A nanobody against a POTRA domain-containing protein from Tenacibaculum sp. SG-28

Target sequence: MRLFKNIGITTLLFLISSLLSAQEYNLKLSAKDNLDRQVLKSITHKNKFKTETALLLEFEKIEAILKRKGYFNYQYTTTKNRNTFTYKFTLQKKQT

Starting nanobody: QVQLVESGGGLVQAGGSLRLSCAASGFTHGPYLLGWYRQAPGKEREFVAAISDSTGNPYYADSVKGRFTISRDNAKNTVYLQMNSLKPEDTAVYYCAVFGPSENYEDDYEEYWGQGTQVTVSS

Co-folded model of the target and the binder:
Amino acid sequence: MRLFKNIGITTLLFLISSLLSAQEYNLKLSAKDNLDRQVLKSITHKNKFKTETALLLEFEKIEAILKRKGYFNYQYTTTKNRNTFTYKFTLQKKQT
Amino acid sequence: QVQLVESGGGLVQAGGSLRLSCAASGFTHGPYLLGWYRQAPGKEREFVAAISDSTGNPYYADSVKGRFTISRDNAKNTVYLQMNSLKPEDTAVYYCAVFGPSENYEDDYEEYWGQGTQVTVSS
């Protein structure tokens, strides 16, 4: 009986800690220009991911949406802070 | 069904080079990212590199930028990882992987993994 009382609590705490410290990747979009921020805000996207590759796939969907909206010459920089990826955009001129 | 066949792992001295290959088949729709993860003993699996099926854009982990190059041969449907200037900390099992959108948007992606190939870099 002693073995089970300690294993249950300690094992659960380790499992919870591992799950809480498991990689969770966050995607953020930003821009310096207010109009660019409004365009980015209009894009529906996921912002939390289990893997970096899932985040990159969502970022590619965002890029496809920007191109569909007429932004073919956008530029961005990427800032990585732990598992948070922030893409700072300059959308440039919309093409019609 | 996606199928992944990995090759090119082995033992190499520090400063050396290896080229990993992954033959991927069974893509039904896109977009997909094809890439590599690695796992060293006692560490979590980590992203190494990926290449977009639709755009050809490469993506790299910071730890491998400038040393590793991902490329794709569309005629053979094969992804390559050229690993140069290898370091002992690059020692890991390298996994080929394919990631694509799910039909259910809430699931985010579909994942397919190879069995892994060992890369060992001796000092």

The site was a mainly helical patch on the target, running from E52 to E63. It offered the hydrophobic side chains of L56 and L57, the small T53 and A54, and the acidic E60 and E63, with loop residues such as K46 and T51 nearby. Numbering is sequential along each chain and follows no antibody scheme. All structures and binding outcomes described here were computed, and none was measured in an assay.

In the starting model, the binder's L33 lay against target T53, L56 and L57. Binder S52 and Y59 hydrogen-bonded to target E60, the framework residues Y37 and F47 met the start of the helix, and CDR3 reached target K46, T53, A54 and L57. Every replacement was made in the binder and compared with the parent, the best design up to that point.

Predicted affinity for the N57→R variant went up. The asparagine, in CDR2, had only grazed target E60, whereas the longer, positively charged arginine formed a salt bridge with target E63. Engaging this additional carboxylate probably accounted for the gain, and the variant became the parent.

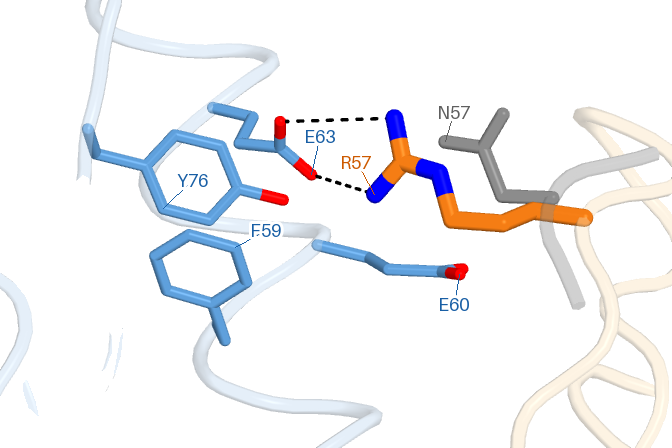
N57→R near target E60 and E63, with the old side chain in gray, the new one in orange and target residues in blue. These views use one predicted model apiece and draw its polar contacts as dashes; the text counts only contacts that most of the models share.

L33→T, in CDR1, sharply lowered the computed affinity. Leucine had packed against target T53, L56 and L57, but with threonine the complex could not be modelled reliably. A shorter, partly polar side chain presumably covered too little of this greasy surface.

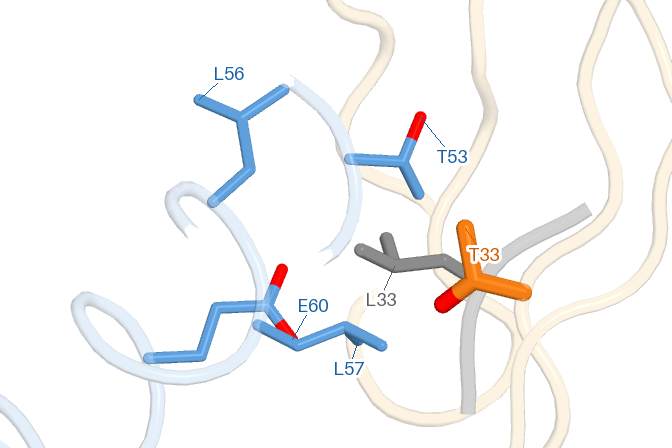
L33→T with target T53, L56, L57 and E60.

As far as predicted binding went, L33→G was highly detrimental, and it left no dependable binding geometry. Glycine has no side chain to lay against the target's two leucines, and its flexibility may also have loosened the loop. The parent kept L33.

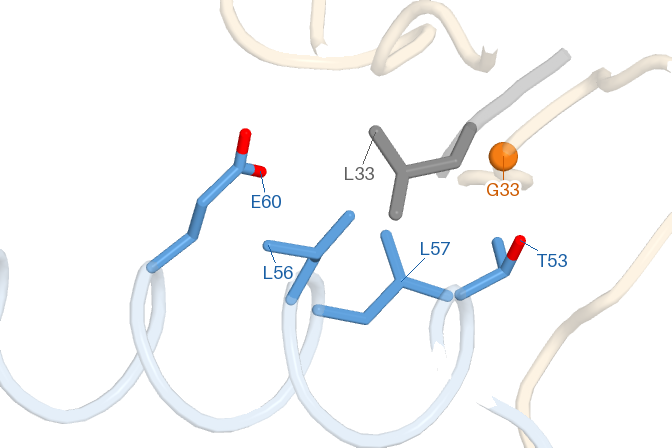
L33→G beside target T53, L56, L57 and E60.

Relative to the parent, Y32→A did not appreciably alter the modelled association. This CDR1 tyrosine had merely brushed target L57, and alanine did the same. The ring seemed to contribute little in this parent, but removing it brought no advantage, so Y32 stayed.

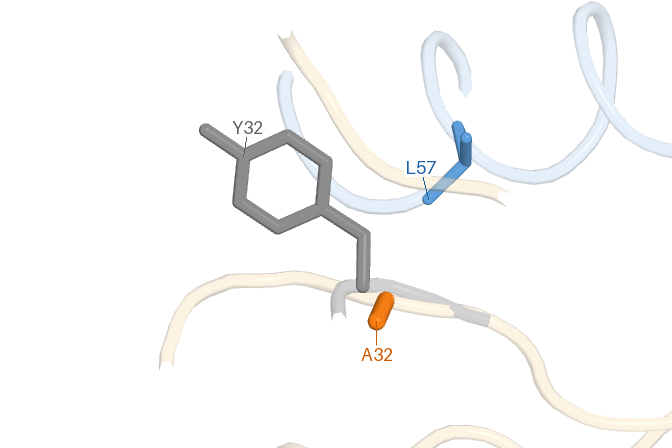
Y32→A next to target L57.

With Y59→R, predicted affinity was severely compromised, and the binder's placement became uncertain. The CDR2 tyrosine had done two jobs, packing against target L56 and E60 and hydrogen-bonding to E60. Arginine might seem a natural partner for a glutamate, but its flexible, charged chain was probably a poor substitute for a flat ring next to L56.

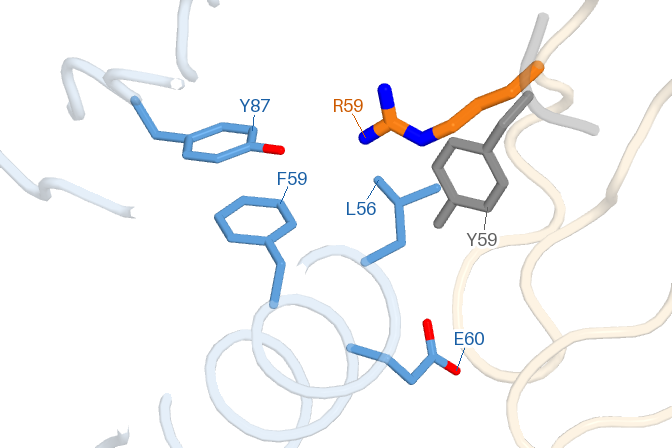
Y59→R with target L56, F59, E60 and Y87.

For the L33→F variant, computed affinity rose. Phenylalanine kept the leucine's contacts with target T53, L56 and L57 and extended to E60, while binder T55 gained a hydrogen bond to that glutamate. The broader nonpolar side chain appeared to fill the space over the helix more completely. F33 joined R57 in the new parent.

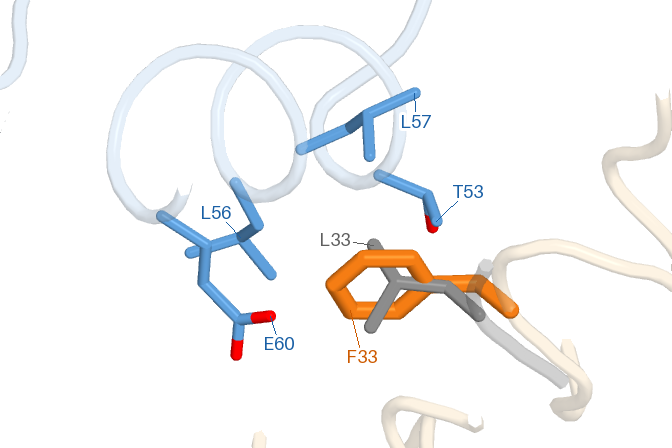
L33→F against target T53, L56, L57 and E60.

S52→Q, in CDR2, greatly reduced the predicted affinity. Serine had hydrogen-bonded to target E60, and the glutamine variant yielded no trustworthy model of the complex. Glutamine can also donate hydrogen bonds, so the likelier difficulty was its length in a place where a short side chain already reached the target.

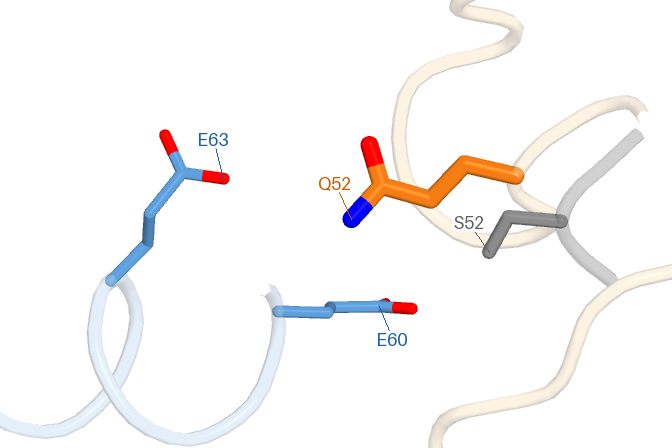
S52→Q near target E60 and E63.

For modelled binding, F33→S was very damaging. The ring had spanned target T53, L56, L57 and E60, and with serine no convincing arrangement was found. As with threonine and glycine, the result suggested that this position needed substantial hydrophobic bulk.

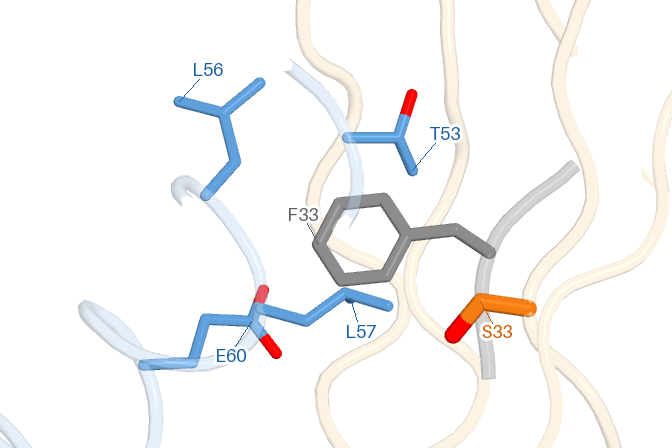
F33→S with target T53, L56, L57 and E60.

Compared with the parent, Y59→I markedly weakened the predicted association and left the binding mode unresolved. Isoleucine is hydrophobic, but it has neither the reach of the tyrosine ring, which lay on target L56 and E60, nor a donor for the hydrogen bond to E60. Nonpolar character alone was apparently not enough.

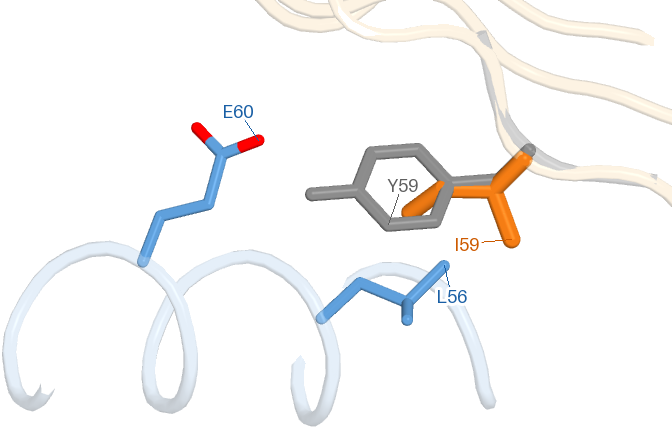
Y59→I laid onto the parent's pose, with target L56 and E60.

The Y32→F variant had poorer computed affinity. In the parent, which now carried F33, the tyrosine rested on target L57, but phenylalanine held no consistent contact with the target. Binder Y109 gained packing against target K46 and F49 and a hydrogen bond to E58, yet the variant was still worse. The contacts did not explain why losing only the hydroxyl was costly when alanine had been tolerated, although the two were tested in different parents.

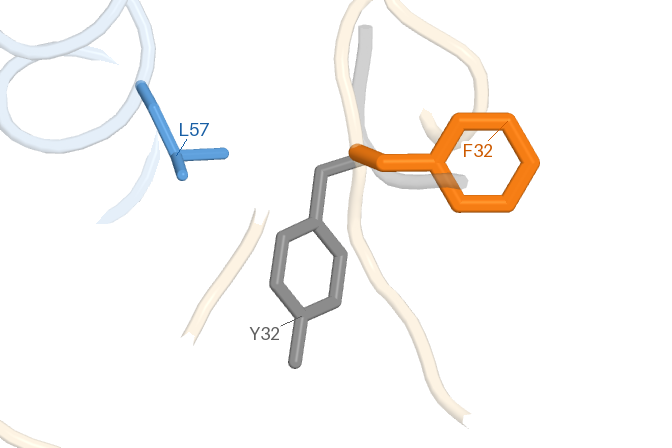
Y32→F beside target L57.

Predicted affinity for the Y59→W variant went down, though less steeply than with arginine or isoleucine. Tryptophan preserved the packing on target L56 and E60 and the hydrogen bond to E60, and it also touched target F59. An aromatic ring bearing a donor thus seemed the closest substitute for tyrosine. The contacts gave no clear reason for the remaining loss, and Y59 was retained.

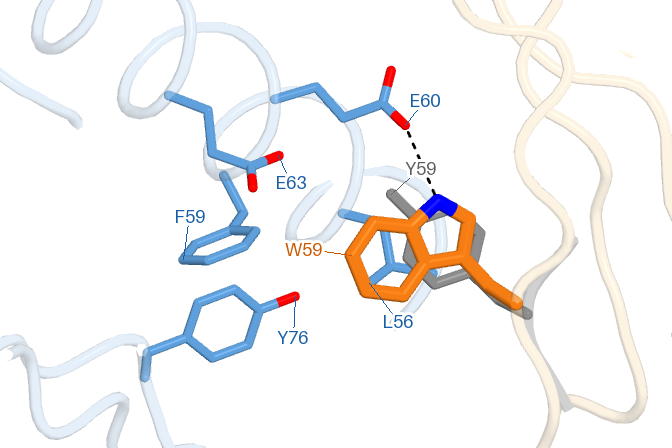
Y59→W with target L56, F59, E60, E63 and Y76.

E111→K, in CDR3, cut the computed affinity drastically, and no reliable complex emerged. The glutamate had been in only faint contact with target K50 and T51. Reversing its charge may have introduced repulsion from K50, so even a lightly engaged residue could matter through its electrostatic surroundings.

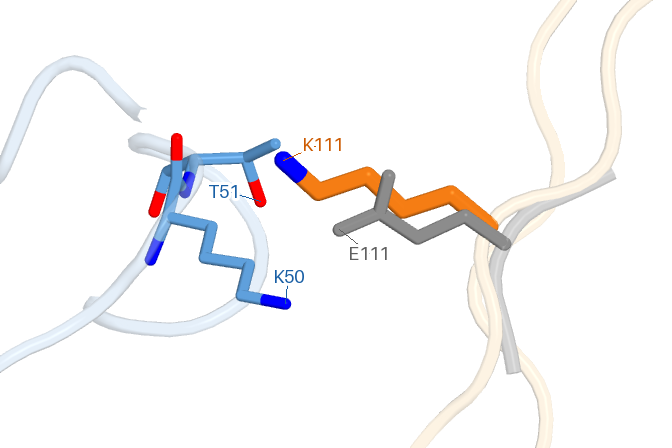
E111→K superimposed on the parent's pose, near target K50 and T51.

In terms of predicted binding, S52→Y was strongly unfavorable. Tyrosine packed against target L57 and E60, and binder R57 gained a salt bridge to E60. However, the serine's hydrogen bond to E60 disappeared, as did that of binder T55, and binder Y32 lost its packing on target L57. Together with the glutamine result, this suggested that larger side chains at position 52 disturbed the closely fitted group around E60.

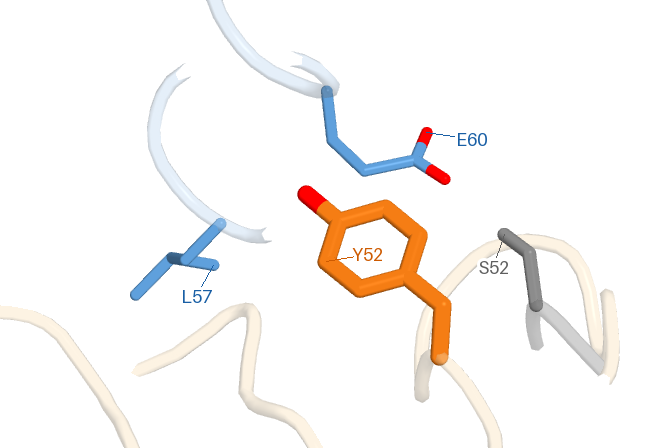
S52→Y against target L57 and E60.

Relative to the parent, F33→W greatly weakened the modelled association, and the binder had no well-defined position on the target. Phenylalanine had fitted against target T53, L56, L57 and E60, where the double ring of tryptophan was probably too large. The benefit of bulk at this position appeared to have an upper limit.

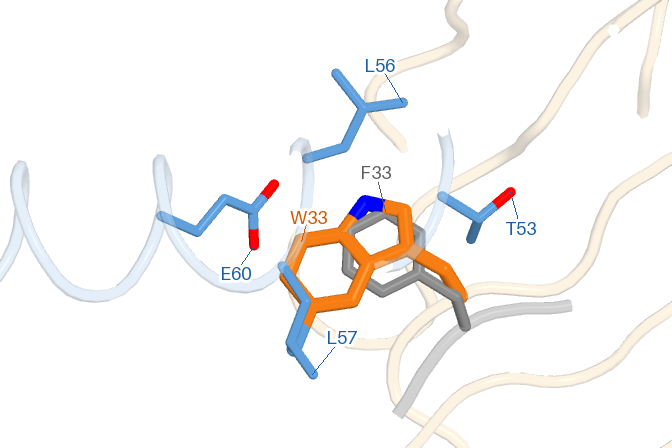
F33→W with target T53, L56, L57 and E60.

With F99→L, in CDR3, predicted affinity was greatly improved. Phenylalanine had packed on target T51 and T53, whereas leucine lay against T53, A54 and L57. Binder Y37 gained a hydrogen bond to the backbone of target E52, binder F47 gained packing on T53, and binder E111 gained a hydrogen bond to T51. The smaller, branched side chain may have let the start of the helix settle more closely against the nanobody. This variant became the parent.

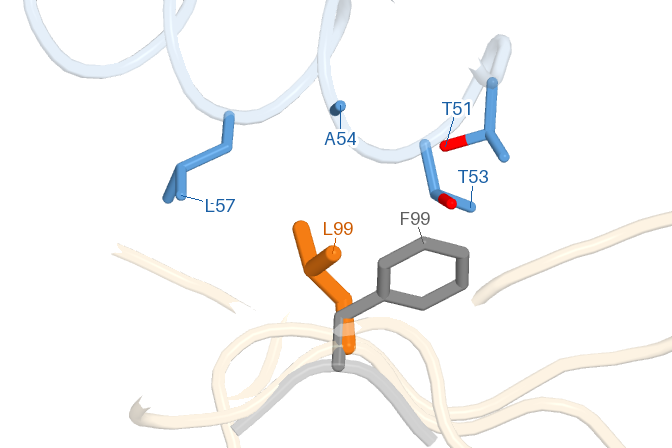
F99→L among target T51, T53, A54 and L57.

Computed affinity for the E111→D variant stayed about the same. In this parent the glutamate packed on target T51 and hydrogen-bonded to both T51 and T53. The shorter aspartate lost the bond to T53 but kept the contacts with T51 and the negative charge, which seemed sufficient. E111 was left in place.

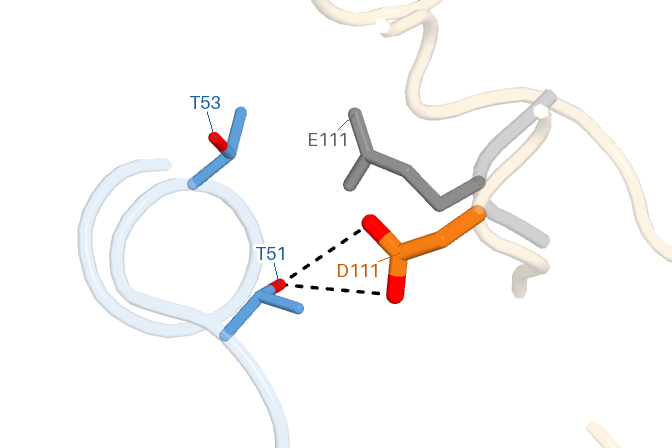
E111→D beside target T51 and T53.

The best design overall carried N57→R, L33→F and F99→L. It was predicted to bind far better than the starting nanobody, and its interface was modelled with confidence.

Final nanobody: QVQLVESGGGLVQAGGSLRLSCAASGFTHGPYFLGWYRQAPGKEREFVAAISDSTGRPYYADSVKGRFTISRDNAKNTVYLQMNSLKPEDTAVYYCAVLGPSENYEDDYEEYWGQGTQVTVSS

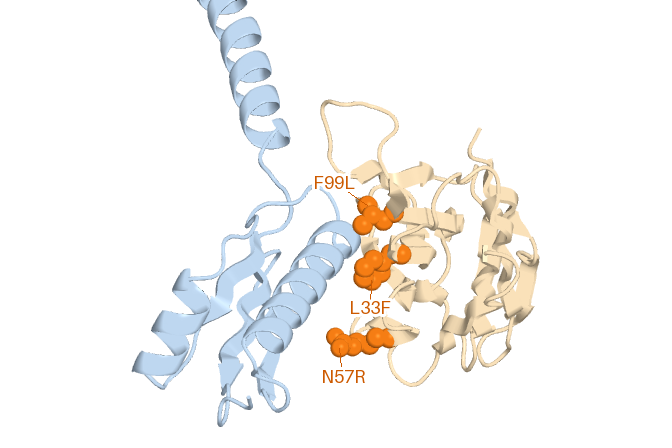
The whole final complex, with the target in pale blue, the binder in pale orange and the side chains that differ from the start as orange spheres.

Taken together, the predictions favored hydrophobic side chains of well-matched size over target T53, A54, L56 and L57. At binder position 33, phenylalanine was best and leucine serviceable, while glycine, serine, threonine and tryptophan were all strongly disfavored. At position 99, leucine was much preferred to phenylalanine. Binder Y37 and F47 supported this core at target E52 and T53, and binder D108 formed a salt bridge with target K46, although none of these three was varied.

Around the target's acidic residues, the predictions favored hydrogen-bond donors of the appropriate reach: a small serine at binder position 52, the neighboring T55 and a tyrosine at 59 for E60, and an arginine at 57 for E63. Near target K50 and T51, they favored an acidic residue of either length at binder position 111, and at 32 nothing tried bettered tyrosine. The changes to avoid were enlarging S52, replacing Y59 (above all with a nonaromatic residue), removing only the hydroxyl of Y32 and placing a positive charge at 111.